Antibody Fv variants against enamine deaminase RidA

The binder covered a largely helical, alanine-rich surface of enamine deaminase RidA from an unclassified Polaromonas, along with neighbouring strand and loop residues. All structures and binding outcomes here were computed predictions, and none was measured in an assay.

Target sequence: MQDLRWPSAAGGRSRVVARDAQVFAVANASDAGLDFAGQLAQTLAMLDAHLAHVGASRASLLSVQIFLTDFQHKPVLDAAWREWIGDDSATWPQRAVIGAQLDGGLLVEMVVTAFR

Starting Fv: VH: EVQLQESGPSLVKPSQTLSLTCSVTGDSISSSRWSWIRKFPGNKLEYMGYIWLSILISYHPSLKSRISITRDTSKNQYYLQLNSVTTEDTATYYCASNYGDVWGAGTTVTVSS VL: DIVLTQSPATLSVTPGDSVSLSCRASQSVEYELHWYQQKSHESPRLLIKYANILNSGIPSRFSGSGSGTDFTLSINSVETEDFGMYFCQQSYRNPLTFGGGTKLEIK

Here is the predicted structure of the unmutated complex.
């Protein structure tokens, strides 16, 4: 089975890659000028789009690393995440939230693996 | 099957507030975006805004000062409030889910004296 | 705002013809471009999501292609039920925006 790849416009990297059942994706905001809630909305929407493009879903997620520039945003992140990931604990991924500097004005970035 | 139904007034006077309700049946309000979209005379569509995940809200910049989108998960409903309407707000208003193919039937609102 | 320009504005065809509708974005939307059909006196119906994913229940004569700024909706062998308005919509950047539409009408 050939790999599925959705390359970034910037070149040299893909936003989502799938090989057999394995999925790798990265998501962030398309507009880094937005406030945190706006960037989080774009990041979660981009992640939904990446998963859909490779025949996966939120229930397919295994591991999620969330990079935040400022932990005062974590209450908003946690509230949106809890609702986004849903109530079926059998499908909840491993999750870590890590403080980091991000490029440009990005406030959040998600790096995920999934098994479809 | 998920279904959406708009309800509210069909006639609103200028300077008043337009209030619409979207009732969702067949699924709970969940991770989908819950949107308000309007179609003007002449078939022009405008994405007014959405509420997503209770706290993630986006509004069209031209409406930001007078629009509010809220939801009530216990009633499985979400709402549009548009303040200070003018005749230019005359349109058919739709509620919609952007991750599904579900739109309400639409409700025509006329803003007139 | 990202402006979506649809062409042609009107497309007159005979049932059985195959057609292509264009949507061009003023800046890249990657693949976050969606296609809707709206027939007279009906609400819009989602046809294609994320540029090329056929929505559930939509006939396979519909297909989508493109990425970045240039997108195409194709209808292979138009049927009489396909006449109406077609809109593209981007979800990549706020505000979310629609194209001006293409009217598909019987010749």
């Amino acid at each position: 089975m050939q790999d599925l790849r959705w390359p970034s416009a910037a070149g040299g990297r893909s936003r989502v890659v799938a090989r057999d059942a394995q999925v790798f994706a990265v998501a962030n905001a398309s507009d880094a000028g937005l406030d945190f809630a706006g960037q989080l909305a774009q990041t979660l929407a981009m992640l939904d789009a990446h998963l859909a493009h490779v025949g996966a879903s939120r229930a397919s997620l295994l591991s999620v690393q969330i990079f935040l520039t400022d932990f005062q945003h974590k209450p908003v992140l946690d509230a949106a995440w809890r609702e986004w990931i849903g109530d079926d604990s059998a499908t909840w991924p491993q999750r870590a939230v890590i403080g980091a500097q991000l490029d440009g004005g990005l406030l959040v970035e998600m790096v995920v693996t999934a098994f479809r | 099957e998920v279904q959406l139904q708009e309800s509210g007034p069909s006639l609103v006077k200028p300077s008043q507030t337009l209030s619409l309700t979207c009732s969702v049946t067949g699924d709970s309000i969940s991770s989908s975006r819950w949107s308000w979209i309007r179609k003007f005379p002449g078939n022009k569509l405008e994405y007014m805004g959405y509420i997503w995940l209770s706290i993630l809200i986006s509004y069209h910049p031209s409406l930001k000062s007078r629009i509010s989108i809220t939801r009530d998960t216990s009633k499985n409903q979400y709402y549009l409030q548009l303040n200070s309407v003018t005749t230019e707000d005359t349109a058919t208003y739709y509620c919609a889910s952007n991750y599904g193919d579900v739109w309400g039937a639409g409700t025509t609102v006329t803003v007139s004296s | 705002d990202i402006v979506l320009t649809q062409s042609p504005a009107t497309l007159s065809v005979t049932p059985g013809d195959s057609v292509s509708l264009s949507c061009r974005a003023s800046q890249s939307v990657e693949y976050e471009l969606h296609w809707y059909q709206q027939k007279s006196h009906e609400s819009p119906r989602l046809l294609i999501k994320y540029a090329n994913i056929l929505n559930s229940g939509i006939p396979s004569r519909f297909s989508g292609s493109g990425s970045g700024t240039d997108f195409t909706l194709s209808i292979n062998s138009v049927e009489t039920e396909d006449f109406g308005m077609y809109f593209c919509q981007q979800s990549y950047r706020n505000p979310l925006t629609f194209g001006g539409g293409t009217k598909l009408e019987i010749k």

Binder residues are marked HC (heavy chain) or LC (light chain), and unmarked residues belong to the target. Numbering is sequential along each chain. Each variant was made from, and compared with, the best design so far, called the reference. Mutations were carried forward only where stated.

1. HC Arg33Leu/HC Ser54Gln/LC Tyr31Arg. In the starting design, HC Arg33 grazed Ala45 and HC Ser54 hydrogen-bonded to Glu83. LC Tyr31 lay against Trp6, Ala49, His50 and His53, with a hydrogen bond to His50. According to the structural model, the mutations greatly decreased binding. No reliable pose emerged, so contacts could not explain the loss.

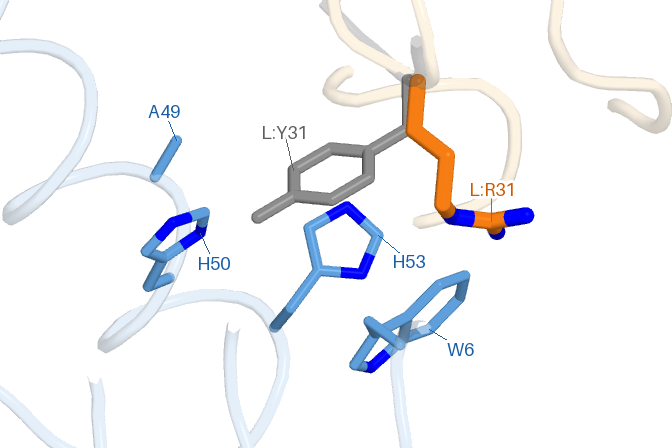
LC Tyr31Arg laid onto the reference pose near Trp6, Ala49, His50 and His53, with the old side chain gray, the new one orange and target residues blue. The close-ups each come from a single predicted structure, whose polar contacts are dashed; the text counts only contacts that most of the models share.

2. HC Leu56Ser/LC Glu30Gln/LC Ile53Tyr. HC Leu56 covered Ala37, Leu40, Ala41 and Ala80, LC Glu30 formed a salt bridge with Arg15, and LC Ile53 touched His53. In this mutant, predicted binding was sharply diminished. The complex could not be modelled with confidence, though a small polar serine would plausibly suit that hydrophobic helical patch poorly.

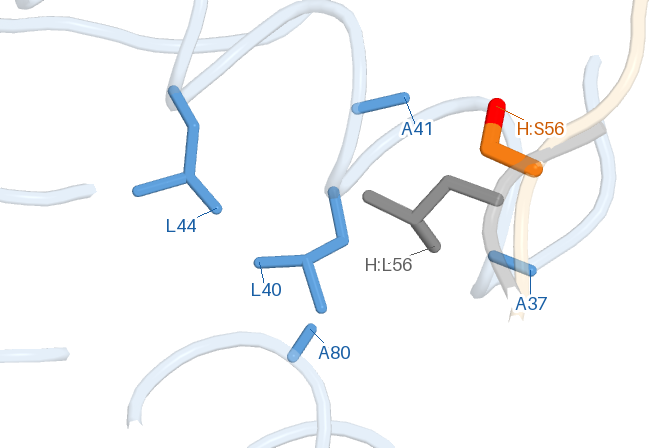
HC Leu56Ser with Ala37, Leu40, Ala41, Leu44 and Ala80.

3. HC Ser31Thr/HC Leu56Ile. HC Ser31 brushed Arg58, and HC Leu56 in CDR-H2 covered the hydrophobic patch. Relative to the reference, modelled binding deteriorated. The threonine grazed Arg58 and Glu83, the isoleucine kept only Ala41, and some LC contacts with His50 and His53 disappeared. Isoleucine branches nearer the backbone, so its shape may have fitted less well despite similar hydrophobicity.

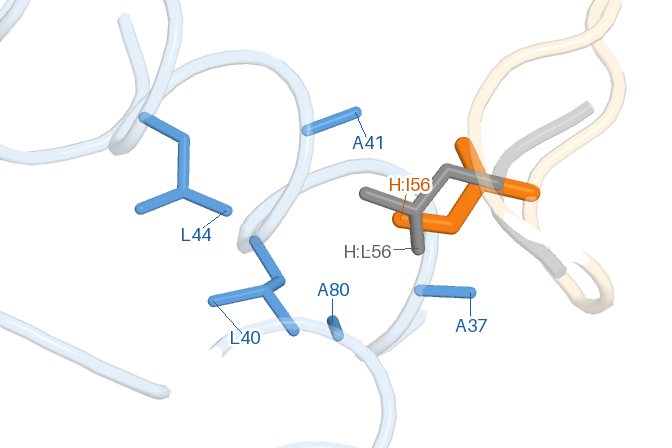
HC Leu56Ile with Ala37, Leu40, Ala41, Leu44 and Ala80.

4. LC Tyr31His/LC Tyr50His/LC Arg93Ser. Both tyrosines lay along the helix bearing Ala49 and His53, while LC Arg93 bonded to the Ser30 backbone and paired with Asp31. The model indicated that these mutations decreased binding. Neither histidine held a steady contact, although the serine hydrogen-bonded to Asp31. The smaller, more polar rings probably could not cover the same surface.

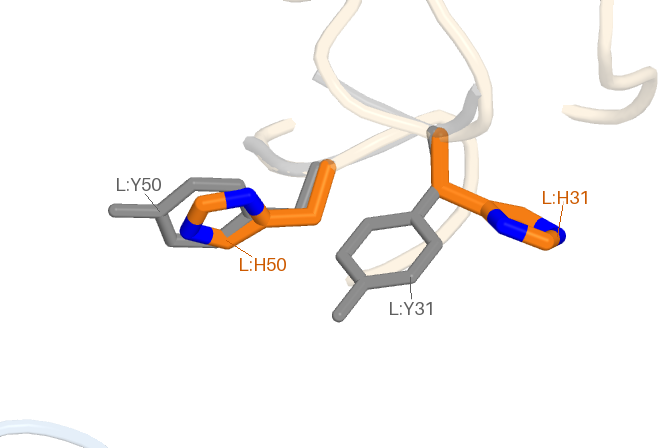
LC Tyr31His/LC Tyr50His, with the reference laid onto the variant's pose.

5. HC Arg33Asn/HC Leu53Arg/LC Tyr92His. HC Arg33 skimmed Ala45, HC Leu53 rested on Ala80, Glu83 and Trp84, and LC Tyr92 met Ser30. This mutant's computed binding was greatly diminished. The pose shifted, the asparagine made no steady contact, and the histidine kept Ser30. HC Arg53 reached Glu83 and Trp84 but sat near Arg58, suggesting repulsion between positive charges.

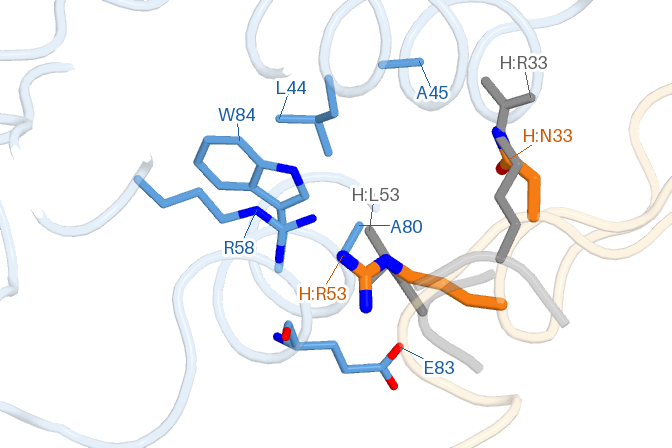
HC Leu53Arg/HC Arg33Asn with Ala45, Arg58, Ala80, Glu83 and Trp84.

6. HC Tyr50Lys/HC Leu53Val/HC Tyr99Val. HC Tyr50 lightly touched Ala41, HC Leu53 met Ala80, Glu83 and Trp84, and HC Tyr99 in CDR-H3 grazed Ala45 and Asp48. Against the reference, predicted binding deteriorated severely. Both tyrosine replacements lost contact, and HC Val53 fell short of Trp84. Reduced nonpolar coverage apparently outweighed a new salt bridge from HC Arg33 to Asp48.

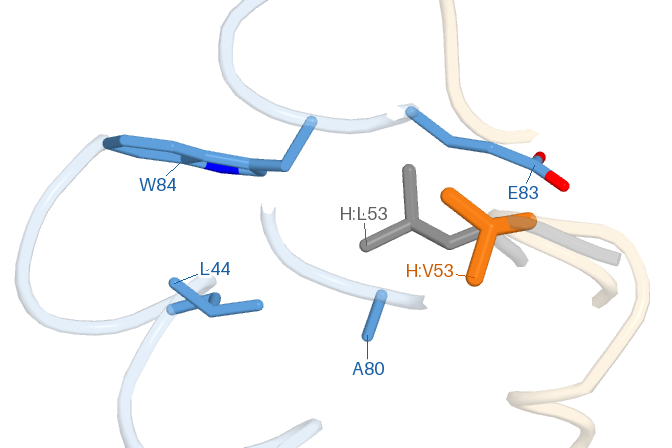
HC Leu53Val with Leu44, Ala80, Glu83 and Trp84.

7. HC Arg33Phe/HC Ser54Arg. HC Arg33 just reached Ala45, and HC Ser54 bonded to Glu83 through backbone and side chain. According to the model, the pair greatly decreased binding. The phenylalanine found no steady partner, the arginine only grazed Glu83, and LC contacts rearranged. Arginine may have been too bulky there to benefit from the opposite charge.

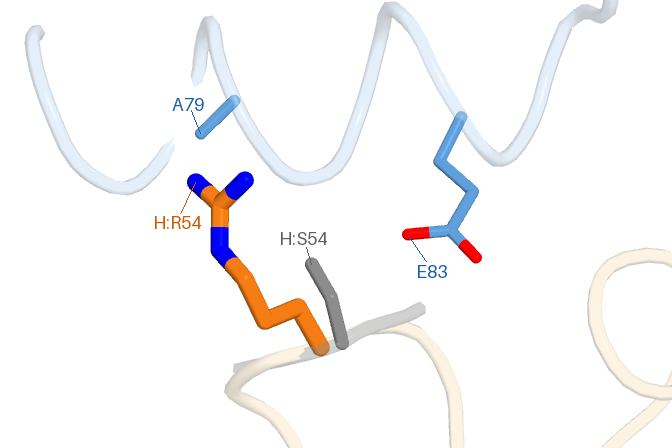
HC Ser54Arg with Ala79 and Glu83.

8. HC Ser31Thr/LC Glu30Gln/LC Tyr50Asn. HC Ser31 skimmed Arg58, LC Glu30 paired with Arg15, and LC Tyr50 in CDR-L2 covered Ala49, Ala52 and His53. The mutant's expected binding was much diminished. No dependable pose was obtained, so the removal of a charge and an aromatic ring remained only a possible explanation.

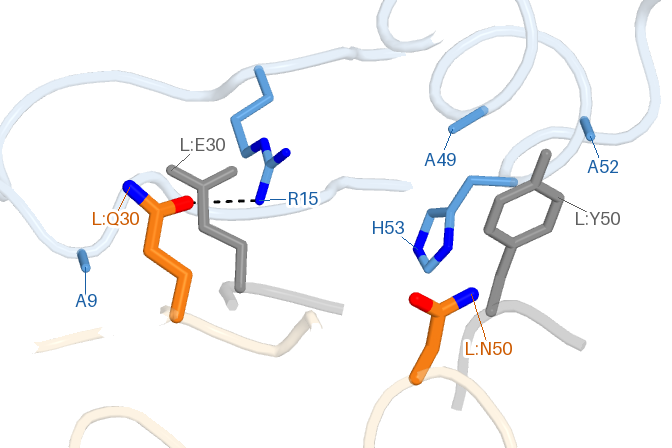
LC Tyr50Asn/LC Glu30Gln with Ala9, Arg15, Ala49, Ala52 and His53.

9. LC Ile53Leu/LC Tyr92Ile/LC Arg93Ser. LC Ile53 touched His53, while the two CDR-L3 residues held the loop at Ser30 and Asp31. Relative to the reference, computed binding deteriorated steeply. The leucine added Trp6 and the isoleucine a backbone bond to Gln42, but the serine scarcely reached Asp31, and CDR-L1 lost contacts with Arg15 and His50. Less bulk in CDR-L3 may have unsettled the LC.

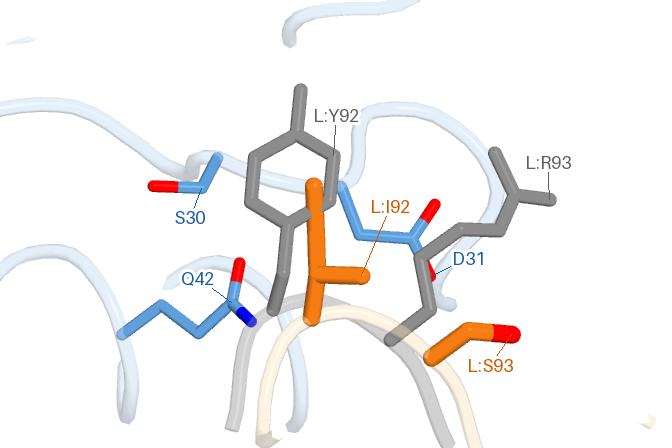
LC Tyr92Ile/LC Arg93Ser near Ser30, Asp31 and Gln42, with the reference laid onto the variant's pose.

10. HC Ser30Lys/LC Arg93Tyr. HC Ser30 had no steady contact, whereas LC Arg93 bonded to the target's Ser30 backbone and formed a salt bridge with Asp31. In the structural model, the pair increased binding, and this variant became the reference. The lysine brushed Glu83 and the tyrosine lay against Ser30. Charge attraction or ring packing may have helped, and the salt bridge appeared dispensable.

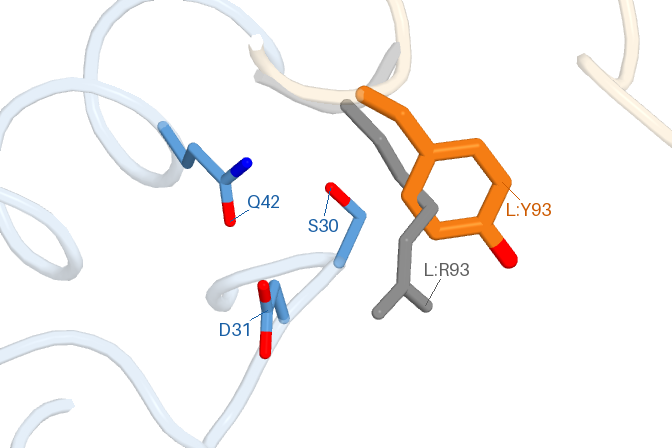
LC Arg93Tyr with Ser30, Asp31 and Gln42.

11. HC Leu53Gln/HC Tyr99His/LC Tyr50Lys. HC Leu53 sat on Ala80, Glu83 and Trp84, and HC Tyr99 grazed Ala45. LC Tyr50 covered Ala49 and Ala52, with a backbone hydrogen bond to His53. For this mutant, predicted binding was severely diminished. Its pose was too uncertain to interpret, though polar replacements plausibly matched these largely nonpolar sites badly.

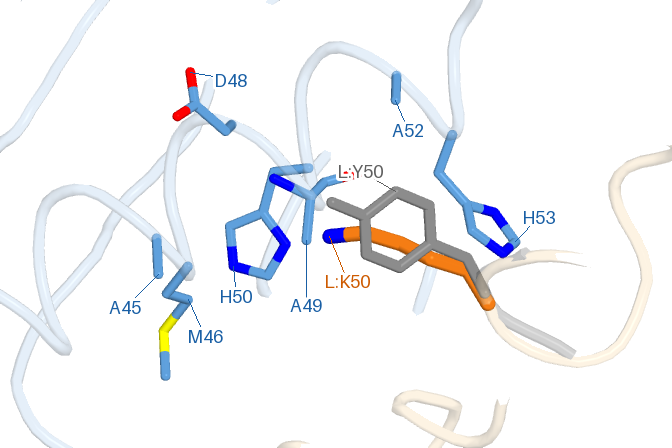
LC Tyr50Lys laid onto the reference pose near Asp48, Ala49, Ala52 and His53.

12. HC Trp52Tyr/HC Ile55Val. In CDR-H2, HC Trp52 lay on Ala41, Leu44, Ala45 and Trp84, and HC Ile55 on Val76. Compared with the reference, modelled binding deteriorated. The tyrosine lost Ala45 but hydrogen-bonded to Trp84, and the valine moved to Ala79 and Ala80. The new bond may not have repaid the cost of burying a hydroxyl, although the shorter valine could also have been responsible.

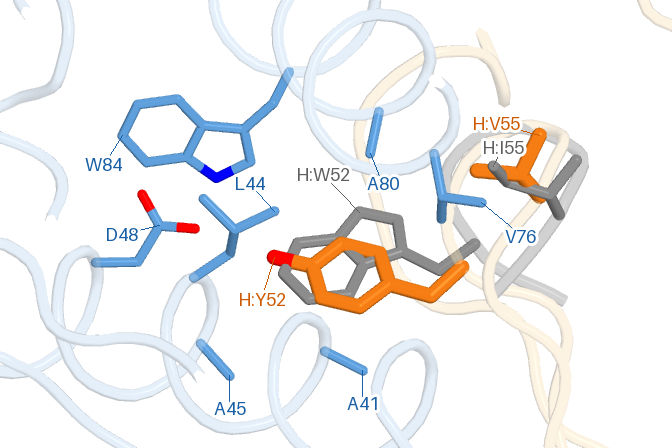
HC Trp52Tyr/HC Ile55Val with Ala41, Leu44, Ala45, Val76, Ala80 and Trp84.

13. HC Trp52Phe/LC Ile53Glu/LC Asn94Ser. HC Trp52 occupied the same site, LC Ile53 touched His53, and LC Asn94 skimmed Leu34 and Gln42. According to the model, these mutations increased binding, and all entered the reference. The phenylalanine kept Ala41, Leu44 and Trp84, and the glutamate hydrogen-bonded to His53. The serine met Leu34 and made a backbone bond to Asp31. A compact nonpolar ring and the added bonds may together have outweighed LC Tyr31 leaving Ala49 and His50.

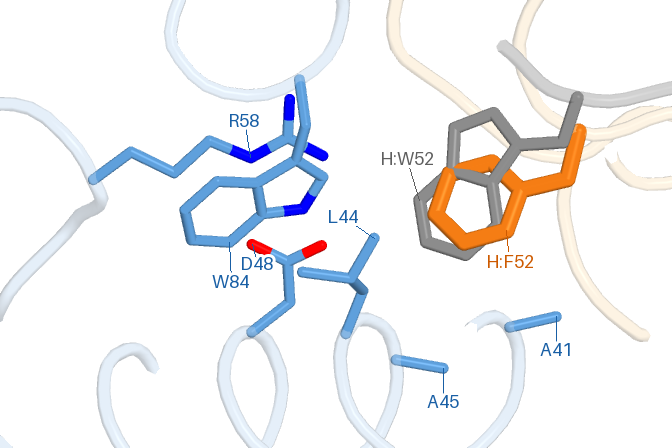
HC Trp52Phe with Ala41, Leu44, Ala45 and Trp84.

14. HC Phe52Leu/HC Ser54Thr/LC Tyr92Asn. HC Phe52 spanned Ala41, Leu44 and Trp84, and HC Ser54 bonded to Glu83. LC Tyr92 rested on Ser30, with backbone bonds to it and Gln42. This mutant's computed binding was greatly diminished. The threonine preserved the Glu83 bonds, but the leucine reached only Ala41 and the asparagine kept only the Ser30 bond. Lost aromatic packing was a likely cause.

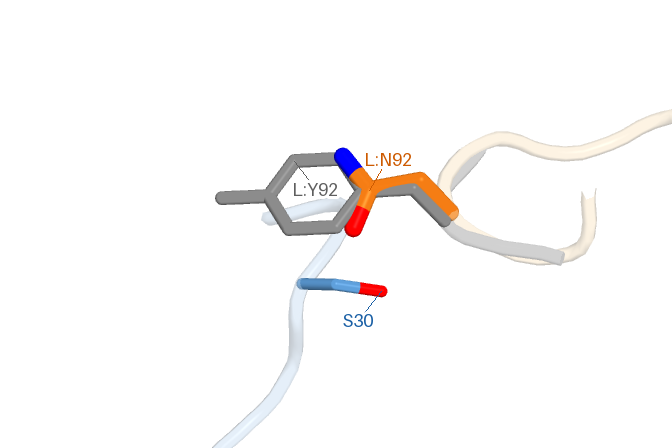
LC Tyr92Asn with Ser30.

15. HC Ser54Asp/LC Tyr31Lys/LC Ser94Asp. HC Ser54 bonded to Glu83, LC Tyr31 now lay on Trp6 and Ala9, and LC Ser94 engaged Asp31 and Leu34. Relative to the reference, predicted binding deteriorated sharply. LC Asp94 retained its contacts, while the other replacements held none steadily. Repulsion between HC Asp54 and Glu83, and loss of the ring beside Trp6, probably contributed.

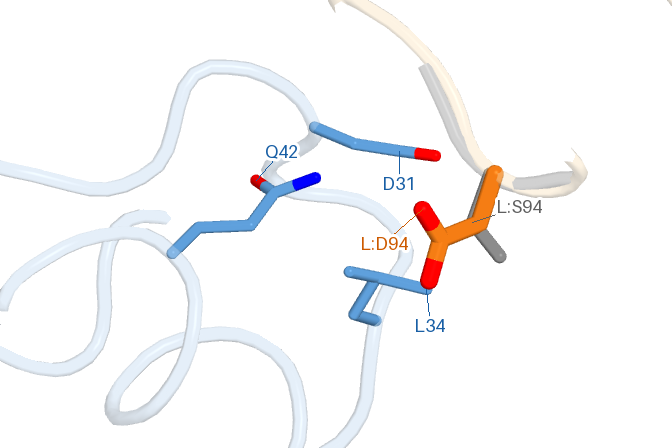
LC Ser94Asp with Asp31, Leu34 and Gln42.

16. HC Ser31Gly/HC Ser54Gly/LC Glu30Asp. HC Ser31 made a backbone bond to Arg58, HC Ser54 bonded to Glu83, and LC Glu30 by now touched only Ala9. The model indicated that the mutations increased binding, and all joined the reference. HC Gly54 merely grazed Glu83, but HC Gly31 made backbone bonds to Arg58 and Glu83, and HC Lys30 settled against Glu83. LC Asp30 formed a salt bridge with Arg15. That pairing may have helped, as may the glycines' freedom to fit around Glu83.

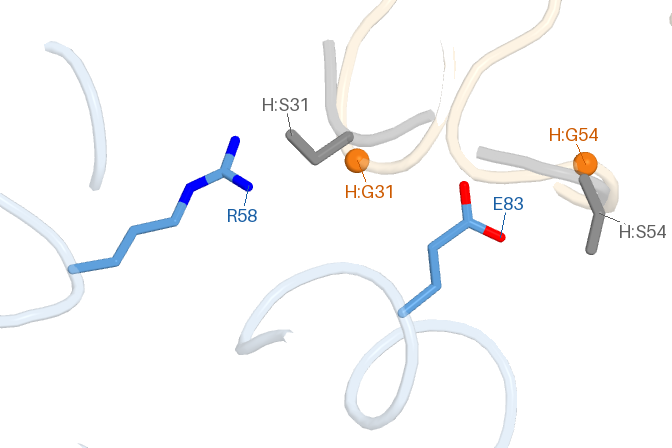
HC Ser31Gly/HC Ser54Gly with Arg58 and Glu83.

17. HC Gly31Pro/HC Leu53Ile/LC Tyr50Phe. HC Gly31 bonded to Arg58 and Glu83, HC Leu53 met Ala80, Glu83 and Trp84, and LC Tyr50 touched Trp6 and Ala49. In this mutant, modelled binding was much diminished. The isoleucine and phenylalanine kept those partners, but the proline lost both bonds, HC Lys30 left Glu83, and HC Arg33 and HC Tyr50 left Ala41. Proline, rigid and lacking an amide hydrogen, probably disturbed CDR-H1.

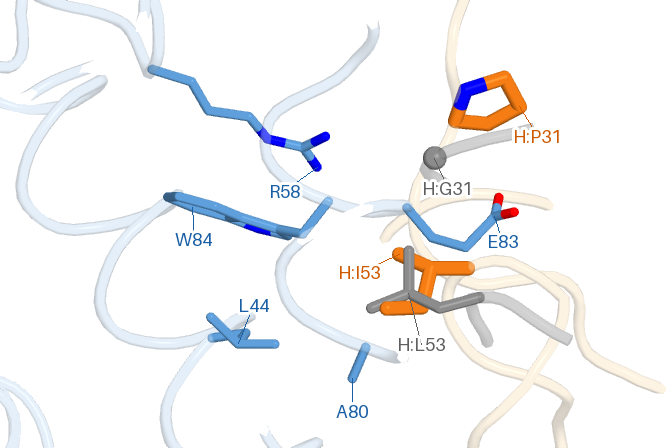
HC Leu53Ile/HC Gly31Pro with Leu44, Arg58, Ala80, Glu83 and Trp84.

Variant 16 was the best overall and was predicted to bind far better than the start. It combined the mutations of variants 10, 13 and 16.

Final Fv: VH: EVQLQESGPSLVKPSQTLSLTCSVTGDSIKGSRWSWIRKFPGNKLEYMGYIFLGILISYHPSLKSRISITRDTSKNQYYLQLNSVTTEDTATYYCASNYGDVWGAGTTVTVSS VL: DIVLTQSPATLSVTPGDSVSLSCRASQSVDYELHWYQQKSHESPRLLIKYANELNSGIPSRFSGSGSGTDFTLSINSVETEDFGMYFCQQSYYSPLTFGGGTKLEIK

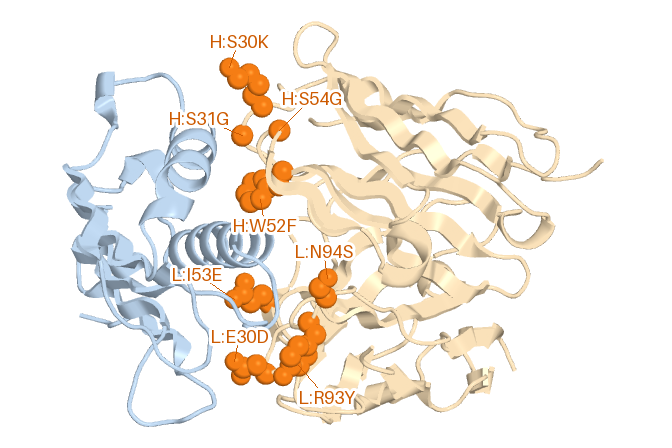
The whole final complex, with the target pale blue, the binder pale orange and side chains that differ from the start as orange spheres.

The predictions favored a hydrophobic CDR-H2 against the target's helices: HC Phe52 on Ala41, Leu44 and Trp84, HC Leu53 on Ala80, Glu83 and Trp84, HC Ile55 on Ala79 and Ala80, and HC Leu56 on the patch around Leu40. Near Arg58 and Glu83 they favored small residues at HC 31 and HC 54, with HC Lys30 and framework HC Arg71 supplying positive charge beside Glu83.

On the LC, they favored tyrosines at positions 31 and 50 beside Trp6, and at 92 and 93 along the Ser30 and Asp31 loop, followed by LC Ser94 against Leu34. Acidic LC Asp30 and LC Glu53 complemented Arg15 and His53.

The predictions disfavored variants with polar or smaller residues replacing the CDR-H2 leucines, nonaromatic residues replacing the interface rings, bulk or charge at HC 54, or proline at HC 31. Because every variant combined mutations, each single-position preference remained an inference.